Engineer: The binder covers a largely helical surface on a membrane lipoprotein from unclassified Caudoviricetes. What holds it there?

Target: MMNKLLILIAALSTPAMAEPVSCDAIGQVAESIMMARQAEQPISKVMALVDGHGMSAVKPLVIEAYKRSSYSTESYQKKAIAEFRNDIELICYEGK

Starting nanobody: EVQLVESGGGLVQAGGSLRLSCVASGITFGSYFMAWYRQPPGNERDWVATILGTLTSYADSVKGRFTVSRDNAKNTLYLQMNSLEPEDTATYYCWDIPNDIWGQGTLVTVSS

Predicted structure:
Amino acid sequence: MMNKLLILIAALSTPAMAEPVSCDAIGQVAESIMMARQAEQPISKVMALVDGHGMSAVKPLVIEAYKRSSYSTESYQKKAIAEFRNDIELICYEGK
Amino acid sequence: EVQLVESGGGLVQAGGSLRLSCVASGITFGSYFMAWYRQPPGNERDWVATILGTLTSYADSVKGRFTVSRDNAKNTLYLQMNSLEPEDTATYYCWDIPNDIWGQGTLVTVSS
């Protein structure tokens, strides 16, 4: 798990970006993916979408997001999103 | 309710530029994972560009000419289209991927 996320962070830091990728930038990606999870999008749809949109490098992050529970109330959904983003940013900071 | 509204389409000569906007309203989580698609007359809807947080990706046919960006304060997605070609003529749609919502589209016509 941790090694795959470190590989993802490194891959997102490569030429798809005009400048070095910050941990805040990686956190925004994690937040966006968890929003899909909390909207209860099927994982097969999200995986197909990232493949079809040249975003295959984020698949390990999609997997990690989908290991988390989804919730029916907005407050719990927001908490789950923030917690996931914070966890991914922590891994990013640890790798620096 | 939740909706996306595209604007900025119109008639432009080849070689010209246009900026499309997609304004999102009523969305619970904001629109960090969005795409632009286009449907040329009489054809299927084709992918153009995607933004996922800070990551962007483009179809080969538009790389170097089109730029997708987002203004989080305005909850607005942009598509800057430069060096337009007649083959870029299409109705352009934005898609909010987590919410699975499409806009109504804005027509872009590129004349030679």
């Amino acid at each position: 798990m941790m090694n795959k996320l470190l590989i993802l962070i490194a891959a997102l830091s490569t030429p798809a970006m005009a400048e070095p990728v910050s941990c805040d930038a990686i956190g925004q990606v994690a937040e966006s993916i968890m929003m899909a999870r909390q909207a209860e999008q099927p994982i097969s749809k999200v995986m197909a979408l990232v493949d079809g949109h040249g975003m295959s490098a984020v698949k390990p992050l999609v997997i990690e997001a989908y290991k988390r529970s989804s919730y029916s109330t907005e407050s719990y959904q927001k908490k789950a999103i923030a917690e996931f983003r914070n966890d991914i940013e922590l891994i990013c900071y640890e790798g620096k | 309710e939740v909706q996306l509204v595209e604007s900025g389409g119109g008639l432009v000569q080849a070689g010209g530029s246009l900026r499309l906007s997609c304004v999102a309203s009523g969305i619970t989580f904001g629109s960090y994972f969005m795409a632009w698609y286009r449907q040329p007359p009489g054809n299927e809807r084709d992918w153009v560009a995607t933004i996922l947080g800070t990551l962007t990706s483009y179809a080969d046919s538009v790389k170097g000419r089109f730029t997708v960006s987002r203004d989080n304060a305005k909850n607005t997605l942009y598509l800057q289209m430069n060096s337009l070609e007649p083959e870029d003529t299409a109705t352009y749609y934005c898609w909010d991927i987590p919410n699975d919502i499409w806009g109504q589209g804005t027509l872009v016509t590129v004349s030679s």

Analyst: Mostly nonpolar contact. Numbering sequentially along each chain, binder L52 in CDR2 lies against target V29, I33, M55 and V58, while CDR3 meets target M35, A36, K45 and L49. Every structure and binding outcome here is a computer prediction, not a measurement.

Engineer: What's the verdict on F29S, Y32H and S57G together?

Analyst: Neutral, with predicted binding about unchanged. In CDR1, S29 gives up phenylalanine's contacts with target M35, Q77, K78 and I81, and position 32 stays peripheral. In CDR2, G57 loses a hydrogen bond to the target H53 backbone. New contacts from binder F33 and I97 may compensate. The parent sequence stays.

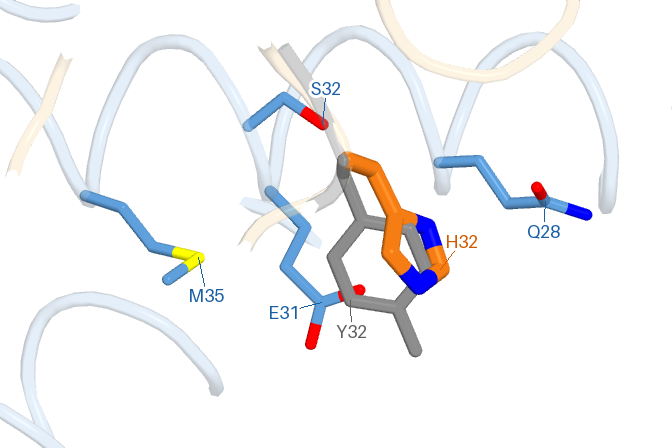
Y32H beside target Q28, E31, S32 and M35, with the old side chain gray, the new one orange and target residues blue. The close-ups each come from a single predicted structure, whose polar contacts are dashed; the discussion ignores those that don't recur across predictions.

Engineer: I'm tempted to drop the L52F, T56V mutant. Would I miss a better binder?

Analyst: No, predicted binding falls sharply, with no reliable placement on the target. Binder T56 only grazes target M55, so I suspect L52F: a rigid ring may not fit leucine's hydrophobic niche.

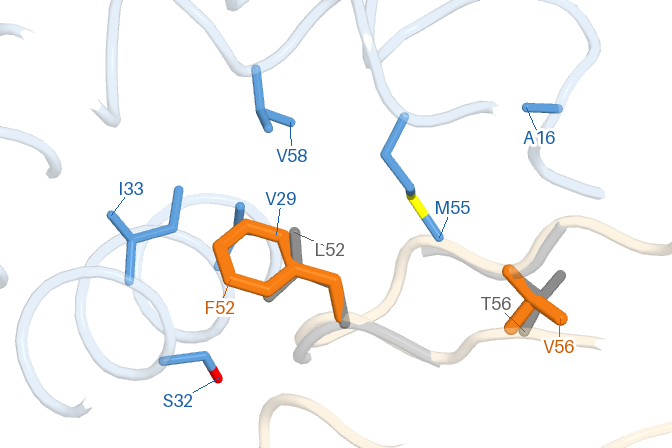
L52F and T56V overlaid on the parent pose, near target V29, I33, M55 and V58.

Engineer: Is F29L with L55G and T56N bad news?

Analyst: Yes, very bad for predicted binding, and the complex is uncertain. Glycine removes the CDR2 side chain touching target L12, M17 and V29, while L29 shrinks a CDR1 contact. Lost nonpolar surface is a plausible cause, but the replacements can't be separated.

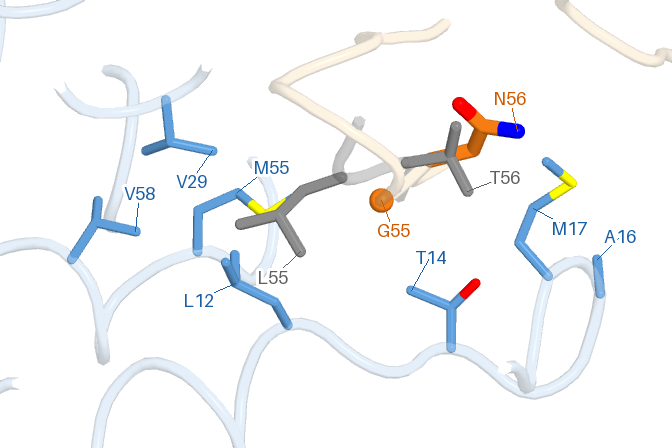
L55G and T56N near target L12, M17, V29 and M55.

Engineer: What's the likely effect of L55Y?

Analyst: Likely a loss in predicted binding. Tyrosine keeps target L12 and reaches target M55, but loses M17 and V29. Binder F29 also leaves target M35. Leucine's compact branch seems to suit this patch better than a long ring with a polar tip.

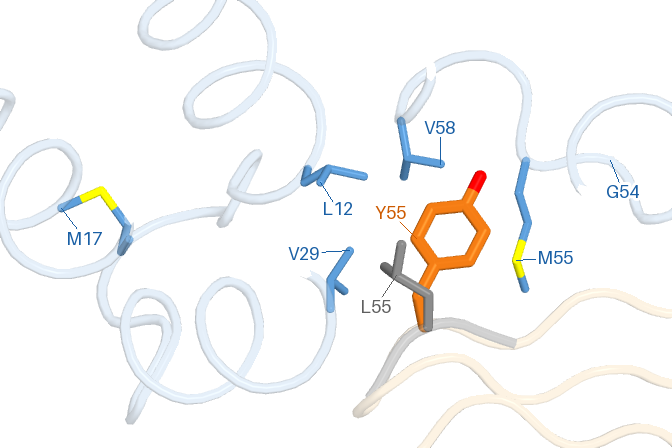
L55Y among target L12, M17, V29 and M55.

Engineer: Give me a call on T50I with L52F: keep, cut, or indifferent?

Analyst: Cut; modelled binding is far worse, without a credible pose. In the parent sequence, CDR2's T50 rests against target H53 and M55. Isoleucine adds bulk there as phenylalanine does at 52, so crowding could come from either.

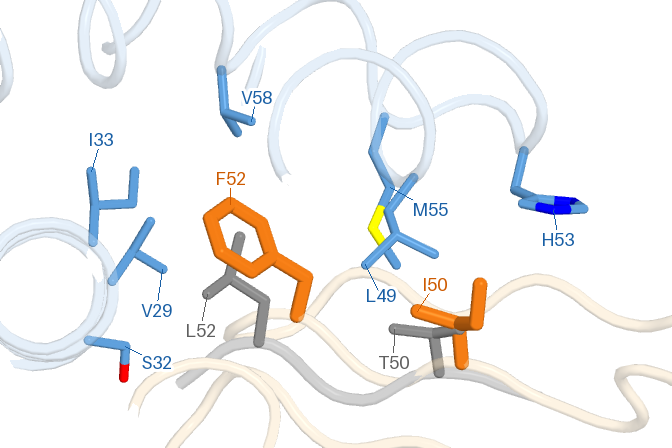
T50I and L52F near target V29, I33, H53 and M55.

Engineer: What's the verdict on S57G, W95Y and D100N?

Analyst: Favourable: predicted binding improves, and this becomes the parent sequence. In CDR3, Y95 hydrogen-bonds to target K45, where tryptophan lay against K45 and L49. N100 gives up the salt bridge to K45, and G57 the bond to the target H53 backbone. Meanwhile, binder F33 gains target S32, A36 and V46. Better seating may outweigh the lost bonds, though no single replacement can take credit.

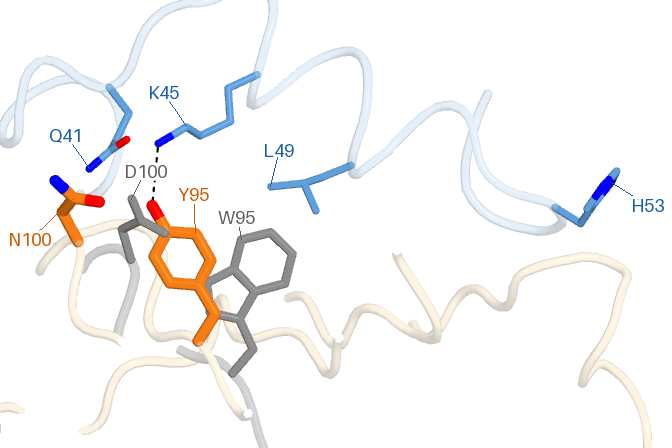
W95Y and D100N near target Q41, K45 and L49.

Engineer: Would dropping I97V mean missing a better binder?

Analyst: Yes, it's predicted to bind better, so it joins the parent sequence. This CDR3 residue keeps its backbone hydrogen bond to target Q41 and its contact with L49. Valine is one carbon smaller, but the contacts don't explain the gain.

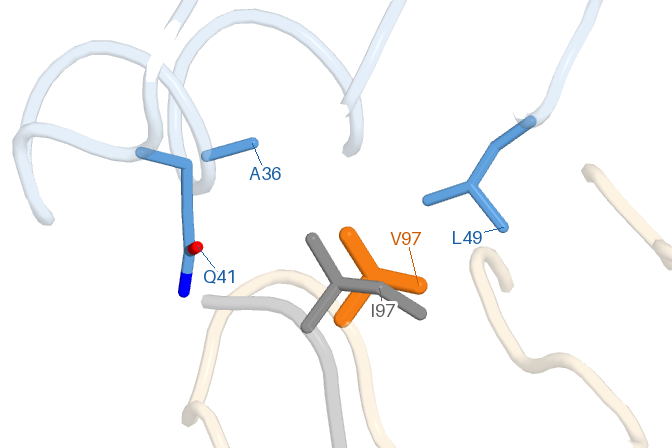
I97V beside target A36, Q41 and L49.

Engineer: Is T50I with G53K and T56E bad news?

Analyst: Yes, predicted binding drops steeply, and no dependable pose emerges. Binder T50 now hydrogen-bonds to the target L49 backbone, which isoleucine's side chain can't do. The other replacements put charges near target V29 and M55, which may also cost something.

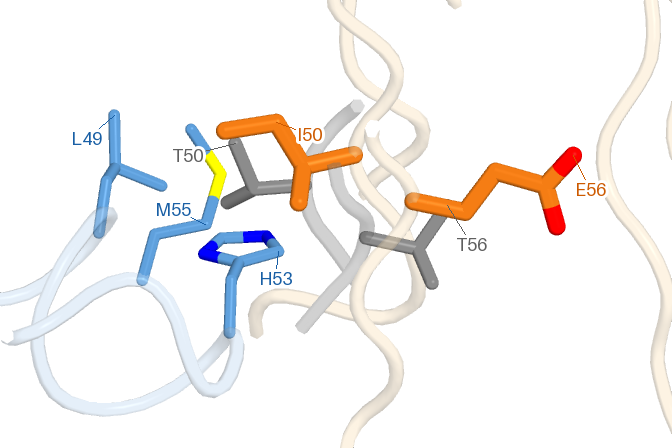
T50I and T56E near target L49, H53 and M55.

Engineer: What's the likely effect of F33H?

Analyst: Likely a large loss in modelled binding, with the placement unresolved. F33 in CDR1 nestles among target S32, A36, V46, L49 and V50. Histidine keeps a ring, but its polar nitrogens probably pay a price for burial in that mostly hydrophobic pocket.

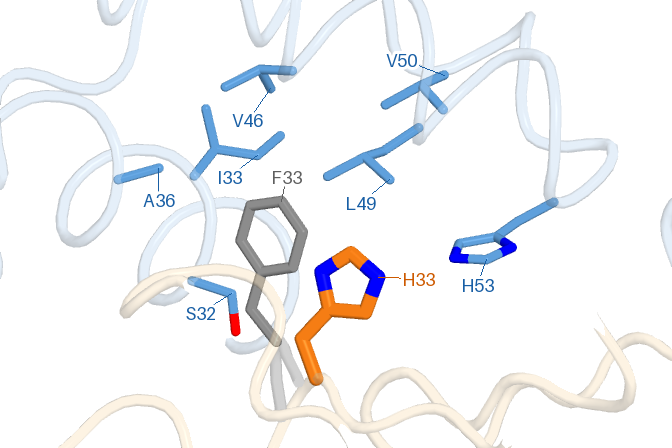
F33H among target S32, A36, V46, L49 and V50.

Engineer: Keep, cut, or indifferent on Y95P?

Analyst: Cut; predicted binding is much worse. Proline loses tyrosine's hydrogen bond and packing with target K45, and makes no lasting contact. The binder shifts, and its F33 leaves target S32 and A36. Tyrosine may help seat the binder, and proline may also distort the backbone.

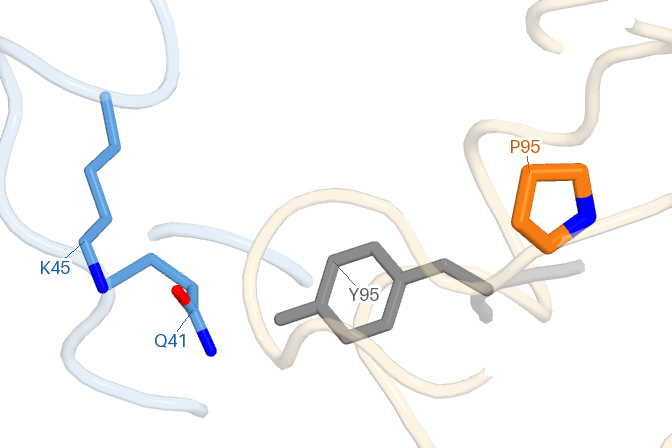
Y95P near target Q41 and K45.

Engineer: What's the verdict on F33L, L52W and Y95W?

Analyst: Strongly unfavourable for predicted binding, with no trustworthy complex. L33 may underfill the pocket by target V46, W52 may crowd target V29 and I33, and W95 lacks the hydroxyl for target K45. Any could contribute.

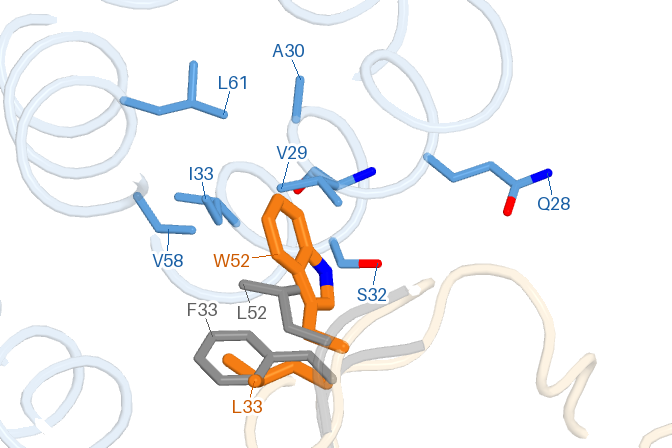
L52W and F33L overlaid on the parent pose, near target V29, S32, I33 and V58.

Engineer: Would I lose a better binder by dropping the F33D, T56Q, Y95F mutant?

Analyst: No, expected binding declines severely, and the pose is uncertain. Aspartate brings charge to the hydrophobic pocket, F95 can't hydrogen-bond to target K45, and position 56 is marginal in the parent sequence. Given F33H, I suspect the aspartate most.

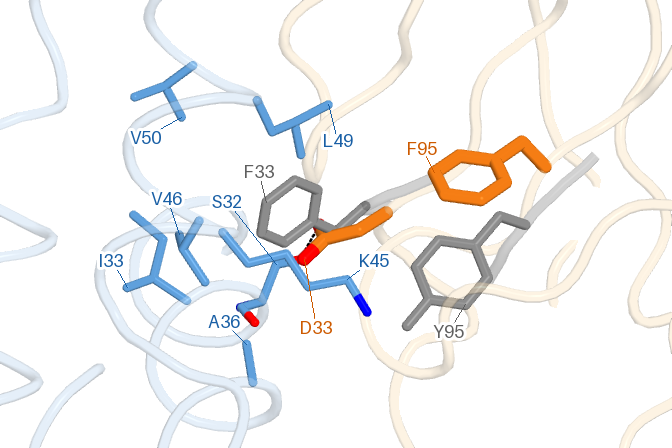
F33D and Y95F near target A36, K45, V46, L49 and V50.

Engineer: Is F33R with Y58E bad news?

Analyst: Yes, predicted binding is far weaker, with no settled position. Arginine puts a long, charged side chain where phenylalanine meets target V46, L49 and V50. Binder Y58 only brushes target G52 and H53, so the pocket is the likelier problem.

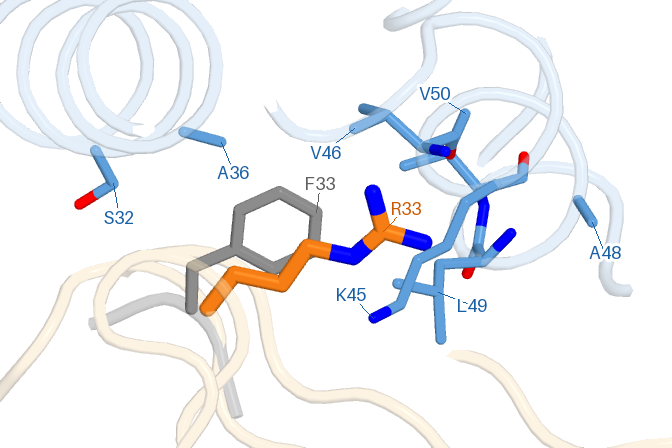
F33R overlaid on the parent pose, near target A36, V46, L49 and V50.

Engineer: What's the likely effect of Y32F, L55A and Y95W?

Analyst: Likely a large drop in computed binding. F32 still touches target Q28, but A55 loses target L12. W95 lies against target K45 and L49 without tyrosine's hydrogen bond, and binder F33 loses target V50. These losses may add up.

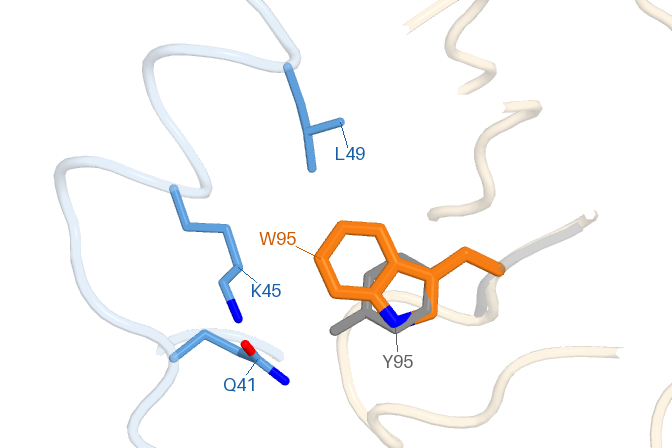
Y95W beside target Q41, K45 and L49.

Engineer: Your call on T50I, L55P and V97A?

Analyst: Cut; predicted binding worsens greatly, leaving no convincing pose. I50 removes the hydroxyl that bonds to the target L49 backbone, A97 offers less surface to L49, and P55 replaces the leucine touching target L12 while constraining CDR2. Their shares are unclear.

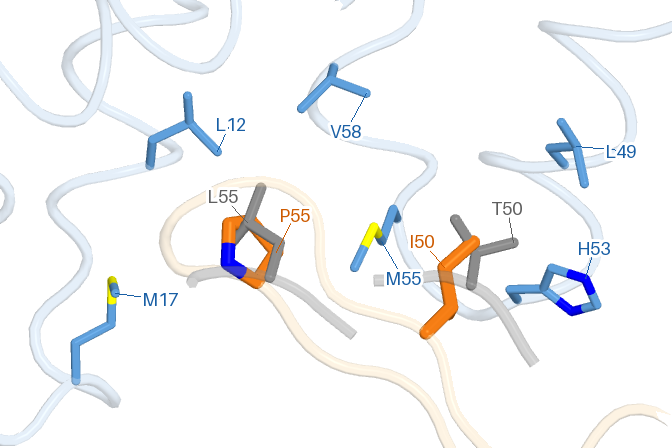
L55P and T50I near target L12, L49, H53 and M55.

Engineer: What's the verdict on G53Y with P98Y?

Analyst: Favourable: modelled binding improves, and both enter the parent sequence. Binder G53 hardly reaches target V29, whereas Y53 spreads over A25, Q28 and V29. In CDR3, Y98 keeps proline's contact with target M35 and adds A39. Binder L55 also regains target V29, and N100 hydrogen-bonds to target K45. The rings plausibly cover spare helix surface, though neither is tested alone.

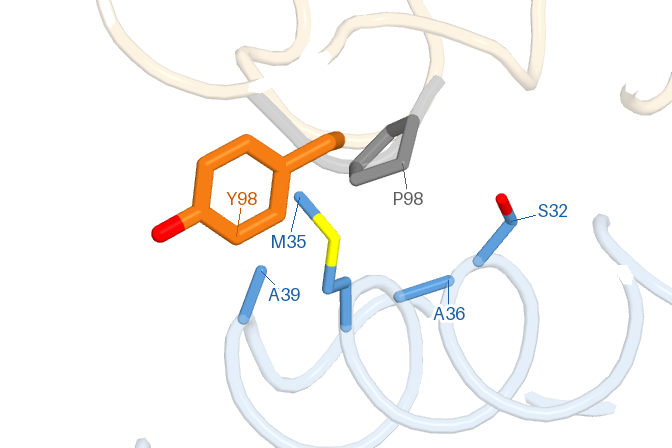
P98Y beside target S32, M35, A36 and A39.

Engineer: Would dropping Y58N mean missing a better binder?

Analyst: No, it's predicted to bind about the same, so the parent sequence stays. This CDR2 position now bonds to target H53 backbone to backbone, which asparagine preserves. Binder K63 loses its hydrogen bond to H53, at little apparent cost.

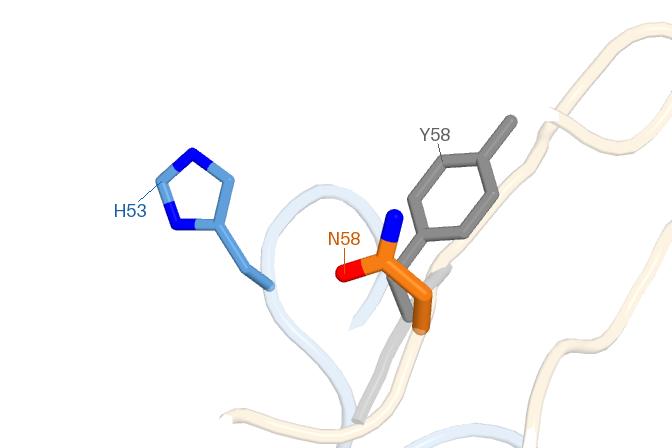
Y58N beside target H53.

Engineer: Which design comes out best?

Analyst: The one carrying G53Y, S57G, W95Y, I97V, P98Y and D100N. It has a confidently modelled interface and is predicted to bind far better than the start.

Final nanobody: EVQLVESGGGLVQAGGSLRLSCVASGITFGSYFMAWYRQPPGNERDWVATILYTLTGYADSVKGRFTVSRDNAKNTLYLQMNSLEPEDTATYYCYDVYNNIWGQGTLVTVSS

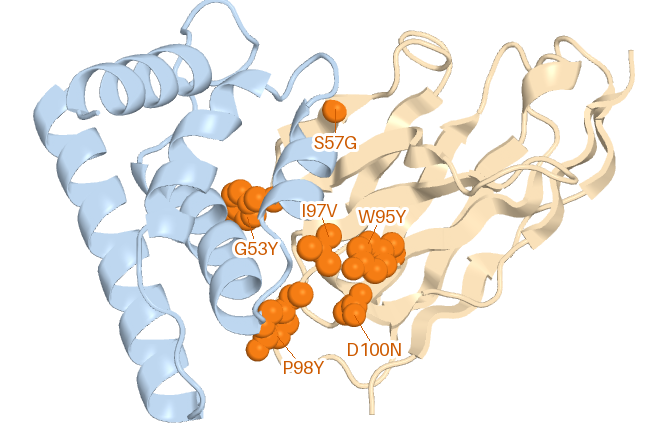
The whole final complex, with the target pale blue, the binder pale orange and side chains that differ from the start as orange spheres.

Engineer: So what does this target want from a binder?

Analyst: The predictions favor a close-fitting hydrophobic core: binder F33 among target A36, V46, L49 and V50, leucines at 52 and 55 around target V29, and valine at 97 against target L49. They favor hydroxyls on binder T50 and Y95, bonding to the target's L49 backbone and K45 side chain. Tyrosines at binder 53 and 98, as a pair, extend coverage along the helix, while 58 tolerates asparagine.

They argue against polar or charged residues at binder 33, proline at 95 and tyrosine at 55. Larger rings at 52, isoleucine at 50 and small residues at 55 also look risky, although those appear only alongside other replacements.